# Tuning a nanobody against S-adenosylmethionine decarboxylase

The surface this nanobody covers runs along one face of a helix, through the following loop and into a strand, mixing charged side chains with a small hydrophobic patch. It belongs to S-adenosylmethionine decarboxylase from the Patescibacteria group.

Target sequence: MKSPRYHVIVDLTHAKPDVIRDQSRLEQFLKDIVTRVEMKIISGPTAVQGVPENPGLSAFAVLDYSHAAVHTFTEHDEVMIDIFSCKPFDREKARQAVLETFATPESDVRSQEIWWQSQTV

Starting nanobody: QVQLQESGGGSVQPGGSLTLSCAASGYTGDIPRLGWFRQAPGKENEGVAAIYIEDDVATYADSVKGRFTISRDNAKDTVYLRMNSLKPEDTAIYYCASRVLDPTTGTSRTYWGQGTQVTVSS

A model of the two together, with the target as the first chain:
């Protein structure tokens, strides 16, 4: 069961307030980003409201090669996107989808990539 | 060092158009976000439009969406703000700004131009 792991996290500040508070917009975003990275949703997307102590929305989809998630933090207008895959995917297209959906002129974007391969013999 | 030079400001009647330009130079490290901010008298700076150079993505404040267009000239490191259907509330000093991320620390610094005045009055 040796497979590579590809994990991309994108954080964005000063995100569009109306988008990060709209469940339908988050579900549509997951459909869009999954298509851009050439994957398919096999379950979801499902959006849920977070707890009162950490207000925001979360949406999640199971993909043919793992998952995609988006979390919004409405006290500070922030969003985090998480894509995990056993298949390589185009991180630049993923980042572009995030910026097109959530960014304002004041947004900062940061992305982190983790690639991991099993070492078993 | 990053240097920013704005031009194109002026006076226009409501419904008119102006194009601002910003020549940028001196970048080191990551390709920056270039954008426009404005400050009206007695108000805080607000973001108007920005372009993420490497991603080729533009974003706008809701108050100007559909009326303003940000673009760039790759050959000249110049960013433009085309402003159509101008309103009195667009009156402000417009600043070109560049945000440069320090890849070592993950912190960012904003560089500002000197500003150019846009006045929209009847």
């Amino acid at each position: 069961m040796k497979s590579p792991r590809y994990h991309v996290i994108v954080d964005l500040t000063h995100a569009k307030p109306d988008v990060i508070r709209d469940q339908s917009r988050l579900e549509q975003f997951l459909k869009d980003i999954v298509t851009r990275v050439e994957m398919k949703i096999i379950s979801g997307p499902t959006a849920v409201q977070g707890v009162p102590e950490n207000p925001g929305l979360s949406a999640f989809a199971v993909l043919d090669y793992s998952h995609a998630a988006v979390h919004t933090f409405t006290e500070h207008d922030e969003v985090m996107i998480d894509i995990f895959s056993c298949k390589p995917f185009d991180r630049e297209k993923a980042r572009q989808a995030v910026l097109e959906t959530f960014a304002t002129p004041e947004s900062d974007v940061r992305s982190q990539e983790i690639w991991w391969q099993s070492q078993t013999v | 060092q990053v240097q920013l030079q704005e031009s194109g400001g002026g006076s226009v009647q409501p419904g008119g158009s102006l194009t601002l330009s910003c020549a940028a130079s001196g970048y080191t490290g990551d390709i920056p976000r270039l954008g426009w901010f404005r400050q009206a008298p007695g108000k805080e700076n607000e973001g108007v439009a920005a372009i993420y150079i490497e991603d080729d993505v533009a974003t706008y404040a809701d108050s100007v969406k559909g009326r303003f267009t940000i673009s760039r000239d790759n050959a000249k490191d110049t960013v433009y703000l085309r402003m159509n259907s101008l309103k009195p509330e667009d009156t402000a000093i417009y600043y070109c700004a560049s945000r440069v991320l320090d890849p070592t620390t993950g912190t960012s610094r904003t560089y500002w131009g000197q500003g150019t005045q846009v006045t929209v009055s009847s």

All structures and outcomes here are computed predictions, with no experiment behind them. Numbering is sequential along each chain and follows no antibody scheme.

At the outset, the binder's CDR2 lies against the target helix around Leu99 and reaches the loop at Pro105. CDR1, CDR3 and framework residues also meet that loop. Each variant is built on the running best, initially the starting nanobody.

## Variant 1

The interface with the target after p.Arg33Glu + p.Thr59Ile is predicted to be far less stable. In the starting binder, Arg33 of CDR1 hydrogen-bonds to the backbone of target Pro105 and Ser107. Thr59 of CDR2 bonds to the backbone of target Ala103 and rests against Ala103, Thr104 and Pro105.

The variant cannot be placed reliably, so its contacts are unknown. Neither new side chain can donate a hydrogen bond, which may explain the loss, though their effects cannot be separated.

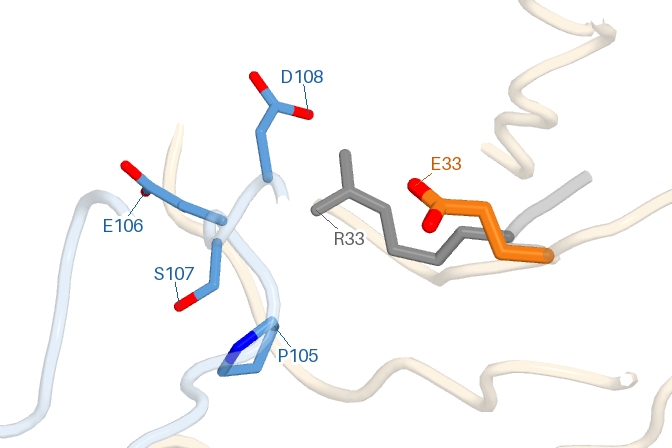
p.Arg33Glu laid onto the earlier pose, with the old side chain gray, the new one orange and target Pro105 to Asp108 blue. Dashes in these pictures mark polar contacts in a single prediction; some don't hold up in repeat predictions, and the text doesn't count them.

## Variant 2

Relative to the running best, p.Asp55Tyr + p.Arg99Tyr is expected to bind worse. Binder Asp55 in CDR2 forms a salt bridge with target Arg95, and binder Arg99 in CDR3 forms one with target Asp108. Neutral tyrosines can keep neither charge pair. With no dependable pose for the variant, either substitution or both could be responsible.

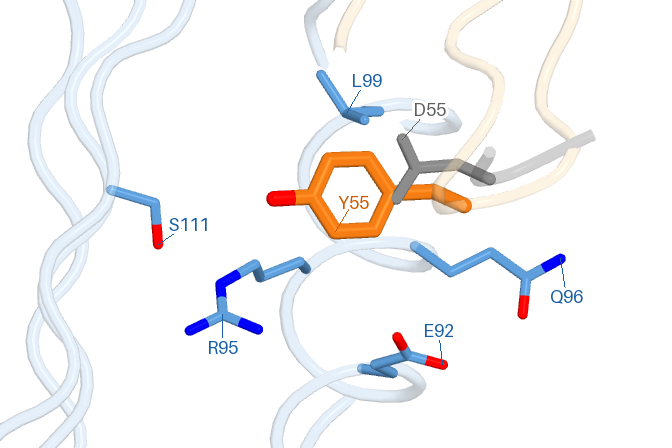
p.Asp55Tyr beside target Glu92, Arg95, Gln96 and Leu99.

## Variant 3

Introducing p.Arg33Asn + p.Tyr52Thr into the binder sharply lowers its predicted affinity. Tyr52 of CDR2 lays its ring against target Leu99, Ala103 and Val109 and hydrogen-bonds to the Ser107 backbone. The new binding geometry is uncertain, but threonine is probably too small to cover that patch, and asparagine lacks the reach of binder Arg33 toward the loop.

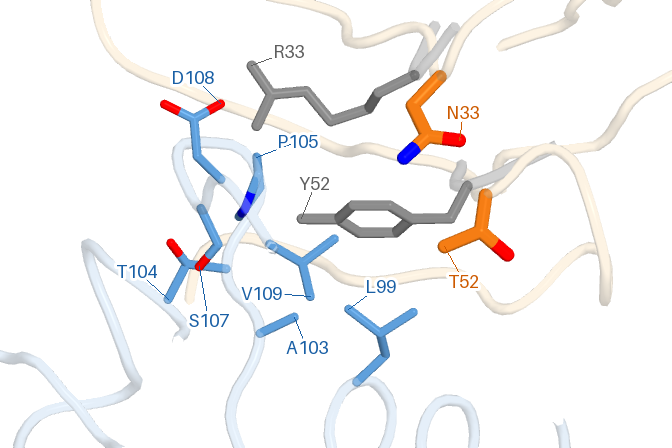
p.Arg33Asn + p.Tyr52Thr overlaid on the earlier pose, with target Leu99, Ala103, Pro105, Ser107 and Val109.

## Variant 4

With p.Ala50Phe in place, the target is engaged worse in the model than by the running best. Binder Ala50 in CDR2 sits directly against target Pro105. No convincing pose emerges with phenylalanine. A likely reading is that the proline leaves room for a methyl group, while a whole ring crowds the loop.

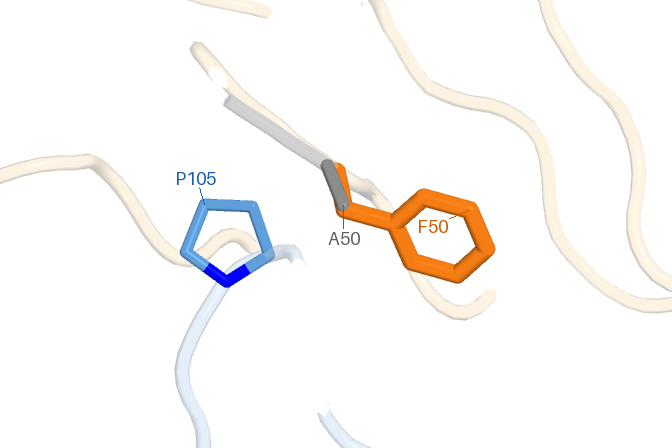
p.Ala50Phe next to target Pro105.

## Variant 5

As for p.Tyr52Phe + p.Thr59Arg, the binder ends up with far worse predicted binding. The pair removes two hydroxyls from residues that bond to the target backbone, at Ser107 and Ala103 respectively. It also puts a long, charged side chain where threonine fits closely against the loop. Lost bonds or crowding could both matter, and the pose is too uncertain to distinguish them.

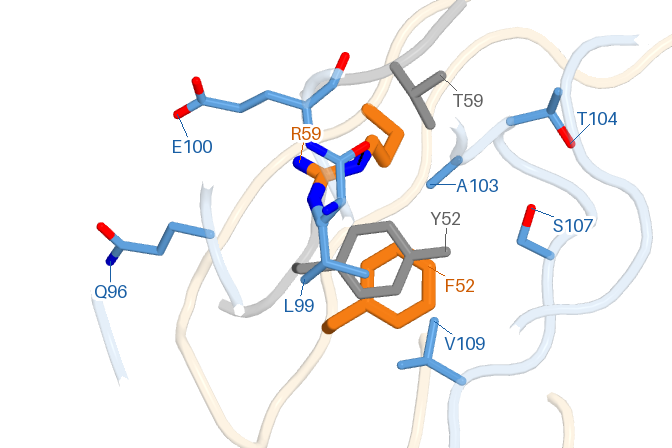
p.Tyr52Phe + p.Thr59Arg among target Leu99, Glu100, Ala103, Thr104 and Ser107.

## Variant 6

The interface after p.Tyr52Phe + p.Leu101Phe is predicted to be more stable, and this variant becomes the running best. Binder Phe52 gives up the hydrogen bond to target Ser107 but lies against Leu99, Ala103, Ser107 and Val109. In CDR3, Leu101 has no persistent target contact, whereas Phe101 reaches target Arg110, whose flat guanidinium group and aliphatic stem can both suit a ring.

Neither substitution can claim the gain alone. Still, the hydroxyl at binder position 52 is dispensable here, which points toward p.Thr59Arg as the trouble in variant 5.

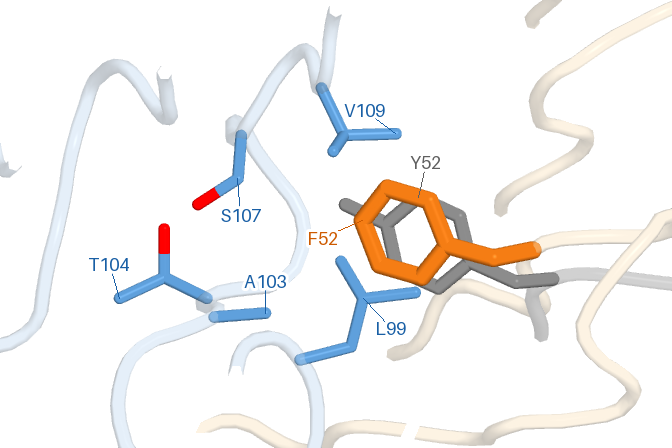
p.Tyr52Phe with target Leu99, Ala103, Ser107 and Val109.

## Variant 7

Relative to the running best, p.Phe52Leu is predicted to bind far worse. The ring that spans target Leu99, Ala103, Ser107 and Val109 is gone, and the binder no longer settles into a trustworthy pose. Leucine is also hydrophobic, so this patch seems to need the breadth and flat shape of phenylalanine.

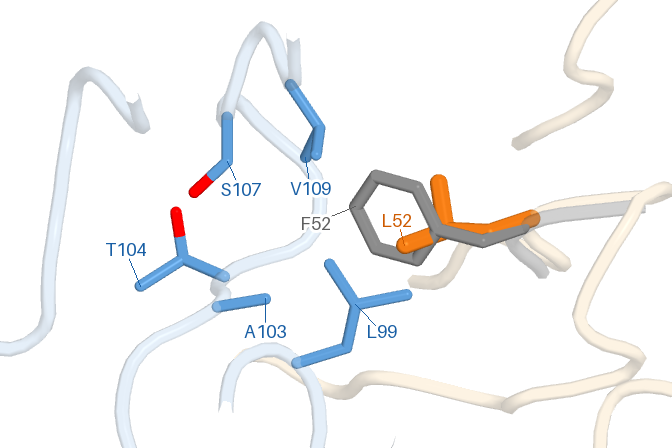
p.Phe52Leu facing target Leu99, Ala103, Ser107 and Val109.

## Variant 8

Introducing p.Phe52Val greatly lowers the computed affinity. Again, no reliable complex is available to inspect. Valine is shorter than leucine and branches close to the backbone, so it probably cannot bridge target Leu99 in the helix and Val109 in the strand as the ring does.

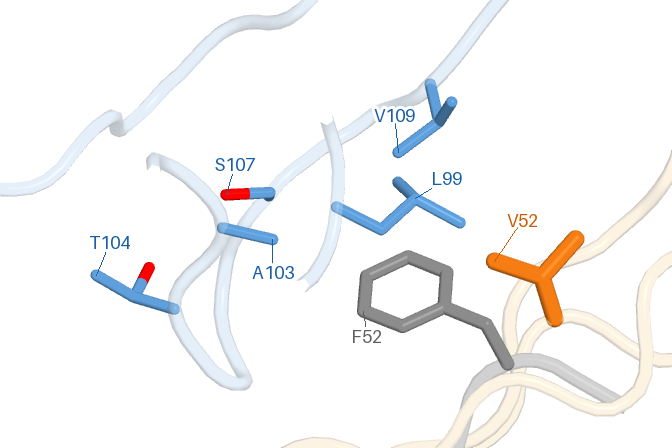
p.Phe52Val near target Leu99, Ala103, Ser107 and Val109.

## Variant 9

With p.Glu54Asp + p.Thr59Leu in place, predicted engagement of the target is worse than with the running best. Binder Glu54 in CDR2 forms a salt bridge with target Arg95, while the shorter Asp54 loses it and only grazes target Glu92.

Binder Leu59 still touches target Ala103, Thr104 and Pro105, but the hydrogen bond to Ala103 disappears, as does the contact between binder Phe52 and that alanine. Losing two polar links plausibly accounts for the decline, in unknown proportions.

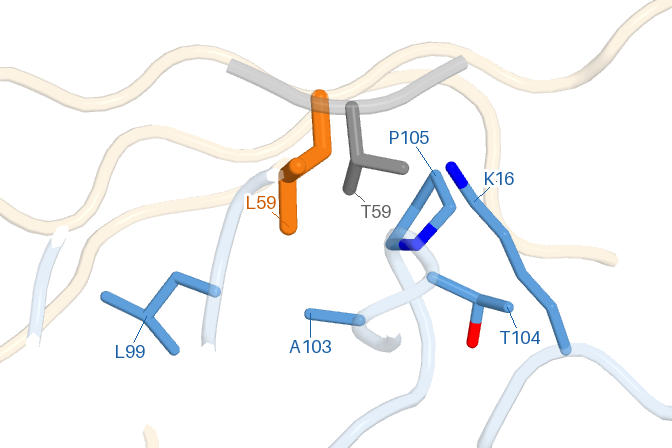
p.Thr59Leu beside target Ala103, Thr104 and Pro105.

## Variant 10

As for p.Phe52His + p.Asp55Lys, the binder is expected to end up binding far worse. Histidine offers a smaller, more polar ring to the hydrophobic patch around target Leu99. Lysine replaces the acidic partner of target Arg95 with a like charge. Both are plausible liabilities, although the variant yields no firm pose in which to check them.

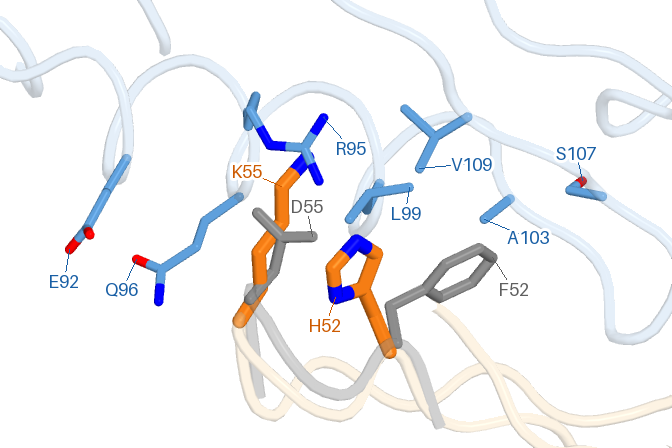
p.Phe52His + p.Asp55Lys laid onto the earlier pose, with target Glu92, Arg95, Leu99, Ala103 and Val109.

## Variant 11

The modelled interface after p.Phe52Leu + p.Asp55Asn is far less stable. Asparagine keeps roughly the shape of binder Asp55 but lacks the charge for its salt bridge with target Arg95. The new contacts cannot be assigned. Since p.Phe52Leu alone already causes a large drop, this result says little about the asparagine.

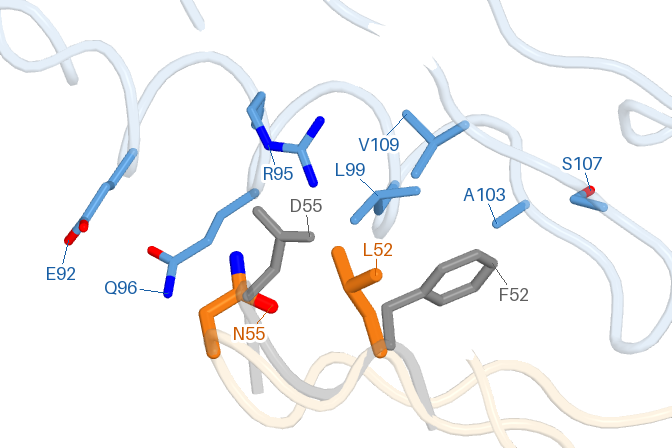
p.Phe52Leu + p.Asp55Asn superimposed on the earlier pose, near target Arg95, Gln96, Leu99 and Val109.

## Variant 12

Relative to the running best, p.Glu54Arg is predicted to bind better, and it is carried forward. Binder position 54 switches salt-bridge partners, from target Arg95 to target Glu92, about one helical turn away. Arg54 also lies against Arg95.

Adjacent opposite charges on the helix let either an acid or a base find a partner here. The new bridge and packing apparently outweigh two like-charge approaches: binder Arg54 near target Arg95, and binder Asp55 now near target Glu92.

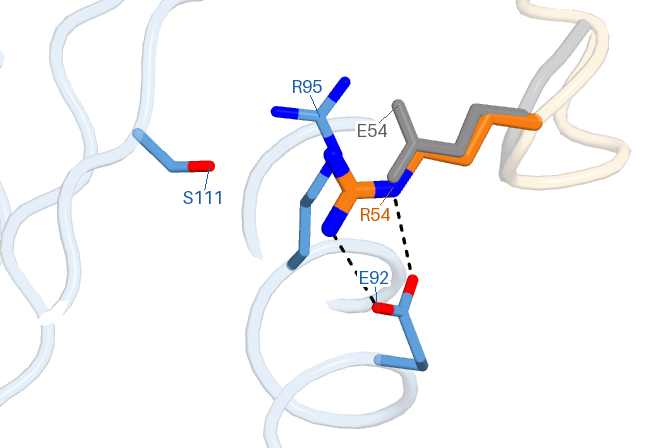
p.Glu54Arg with target Glu92, Arg95 and Ser111.

## Variant 13

Introducing p.Val57Ile + p.Thr59Leu steeply lowers the predicted affinity. Binder Val57 in CDR2 touches target Gln96, Leu99 and Glu100, and Ile57 keeps only the first two. Binder Leu59 loses both the hydrogen bond to target Ala103 and the contact with Pro105.

Nearby, binder Phe52 parts from target Ala103, and binder Asp55 loses its backbone hydrogen bond to target Gln96. The pattern suggests that the extra bulk keeps CDR2 from seating properly.

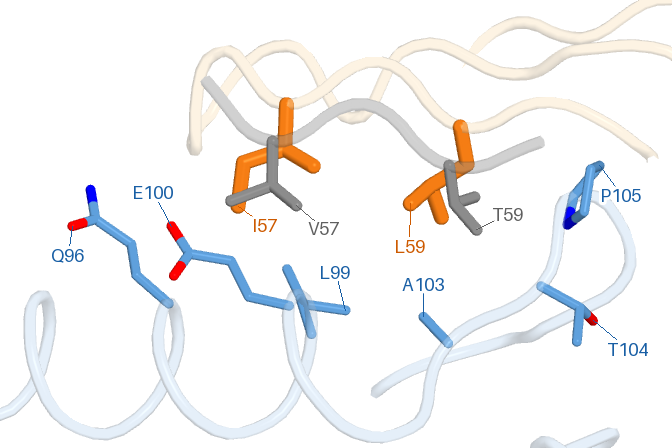
p.Val57Ile + p.Thr59Leu along target Gln96, Leu99, Glu100 and Ala103 to Pro105.

## Variant 14

With p.Asp55Tyr + p.Ser108Phe in place, the target is predicted to be engaged better, and both substitutions join the running best. Binder Tyr55 gives up the salt bridge with target Arg95 but also removes the like charge near Glu92. It lies along target Glu92, Arg95, Gln96 and Leu99, keeping the backbone hydrogen bond to Gln96.

In CDR3, Ser108 has no lasting contact, whereas Phe108 rests on target Asp108 and Arg110. Binder Gly106 gains a backbone hydrogen bond to Arg110, and binder Arg33 gains packing against target Pro105, while binder Arg54 and Arg99 lose some packing. Broader coverage by the rings may explain the gain, though neither is tested alone. Tyrosine being acceptable here casts suspicion on p.Arg99Tyr in variant 2, albeit in a different background.

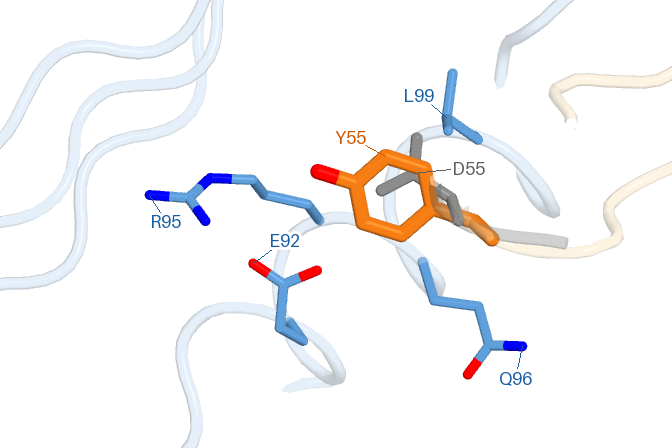
p.Asp55Tyr alongside target Glu92, Arg95, Gln96 and Leu99.

## Variant 15

As for p.Val57Ile + p.Thr59Tyr, computed binding ends up far worse. In the running best, binder Val57 meets target Leu99 and Glu100, and binder Thr59 bonds to the Ala103 backbone. The variant has no well-defined pose. Tyrosine does carry a hydroxyl, but probably too far out to replace threonine's, and enlarging both residues may again crowd the interface.

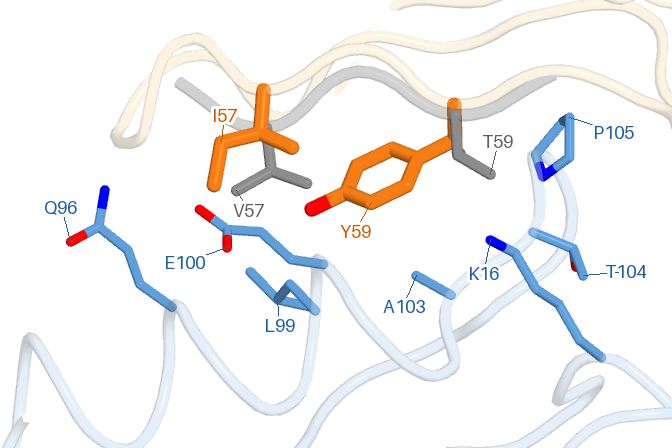
p.Val57Ile + p.Thr59Tyr near target Lys16, Leu99, Glu100 and Ala103 to Pro105.

## Variant 16

The interface after p.Arg33Ile + p.Arg99Asn is expected to be far less stable. In the running best, binder Arg33 hydrogen-bonds to the backbone of target Pro105, Glu106 and Ser107, and both arginines form salt bridges with target Asp108.

Ile33 merely brushes target Ser107 and Asp108, Asn99 offers Asp108 a neutral hydrogen bond, and binder Phe52 loses contact with Ser107. The likely cost is that this acidic loop loses both positive partners along with the bonds from Arg33 to its backbone.

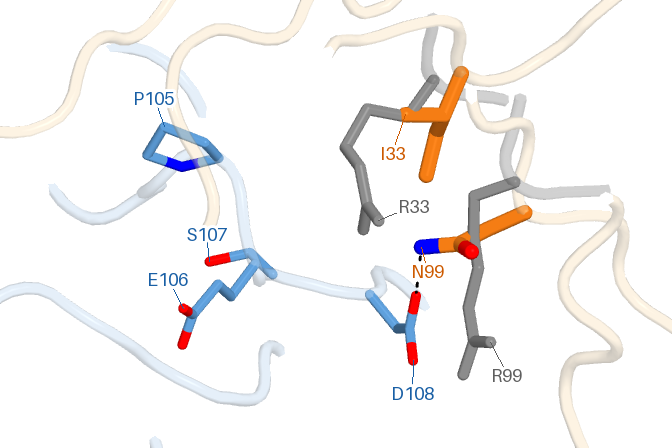
p.Arg33Ile + p.Arg99Asn with target Pro105, Glu106, Ser107 and Asp108.

## Variant 17

Relative to the running best, p.Arg54Thr + p.Phe108Leu is modelled as binding worse. Binder Thr54 loses the salt bridge with target Glu92 and finds no consistent replacement contact. Binder Leu108 touches target Asp108 but no longer Arg110. The bond from binder Gly106 to Arg110 also goes, as does the packing of binder Arg33 against target Pro105 and Glu106. Either smaller side chain could contribute.

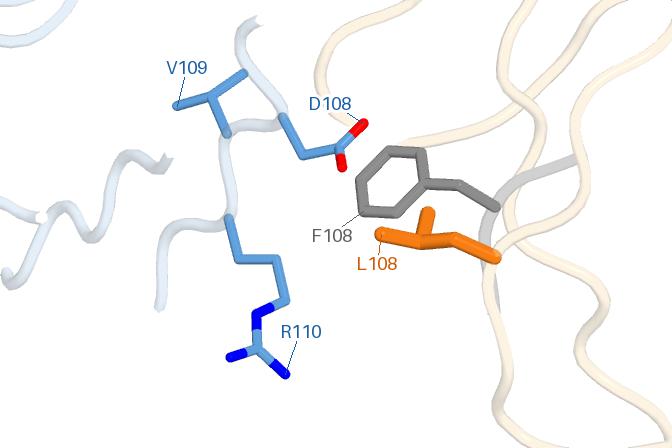
p.Phe108Leu beside target Asp108, Val109 and Arg110.

## Variant 18

Introducing p.Phe108Leu alone lowers the predicted affinity. Leucine again keeps target Asp108 and loses Arg110. Binder Arg99 gains packing against Asp108, but binder Arg33 loses its packing against target Pro105 and Glu106 and its bond to the Glu106 backbone.

This isolates a benefit of phenylalanine over leucine, perhaps because the ring both reaches the strand and steadies neighbouring contacts. It leaves the cost of p.Arg54Thr in variant 17 unresolved.

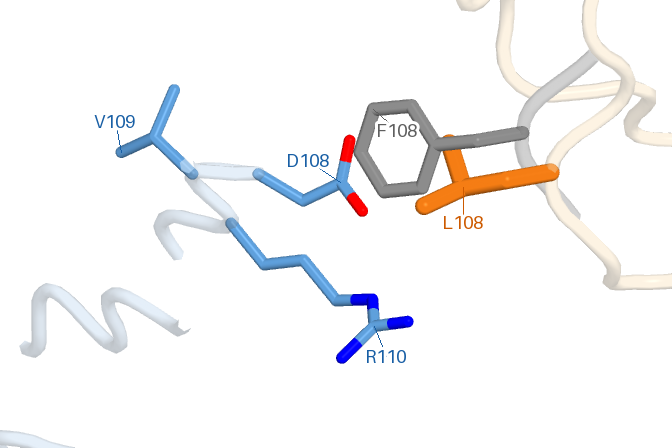
p.Phe108Leu with target Asp108, Val109 and Arg110.

## What this target wants from a binder

The best design overall is variant 14, which carries p.Tyr52Phe + p.Glu54Arg + p.Asp55Tyr + p.Leu101Phe + p.Ser108Phe. It is predicted to bind far better than the starting nanobody, with a confidently modelled interface.

Final sequence: QVQLQESGGGSVQPGGSLTLSCAASGYTGDIPRLGWFRQAPGKENEGVAAIFIRYDVATYADSVKGRFTISRDNAKDTVYLRMNSLKPEDTAIYYCASRVFDPTTGTFRTYWGQGTQVTVSS

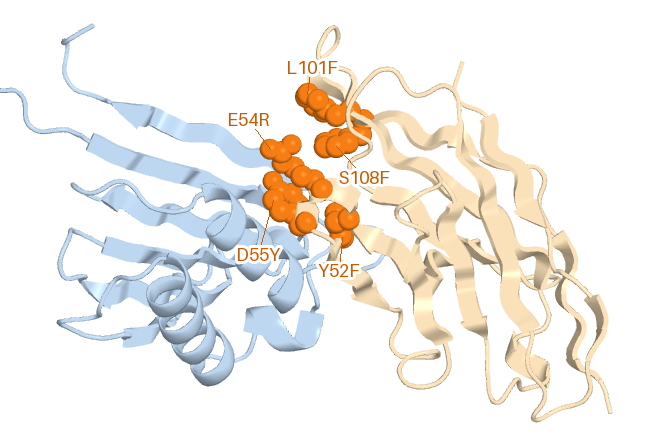
The whole final complex, with the target pale blue, the binder pale orange and the side chains that differ from the start as orange spheres.

At the target loop, the predictions favor positive charge and closely fitting hydrogen-bond donors. Binder Arg33 holds the loop backbone and shares target Asp108 with binder Arg99, Thr59 bonds to target Ala103, and a small Ala50 accommodates target Pro105. Framework Phe37 and Gly47 contact target Glu106, but no variant probes them.

Along the helix and strand, they favor aromatic coverage: binder Phe52 on the hydrophobic patch and Phe108 across target Asp108 and Arg110. Arginine is preferred to glutamate at binder position 54, where it pairs with target Glu92. Binder Tyr55 fits along the helix, though its individual benefit is unproven. The case for binder Phe101 is weaker, since it is never tested alone and has no steady contact in the final complex.

The predictions argue against aliphatic replacements for binder Phe52, leucine at 108 and a bulky ring at 50. Every variant that replaces binder Arg33, Val57, Thr59 or Arg99 also fares worse. That evidence comes entirely from paired substitutions, but it makes keeping those residues the cautious choice.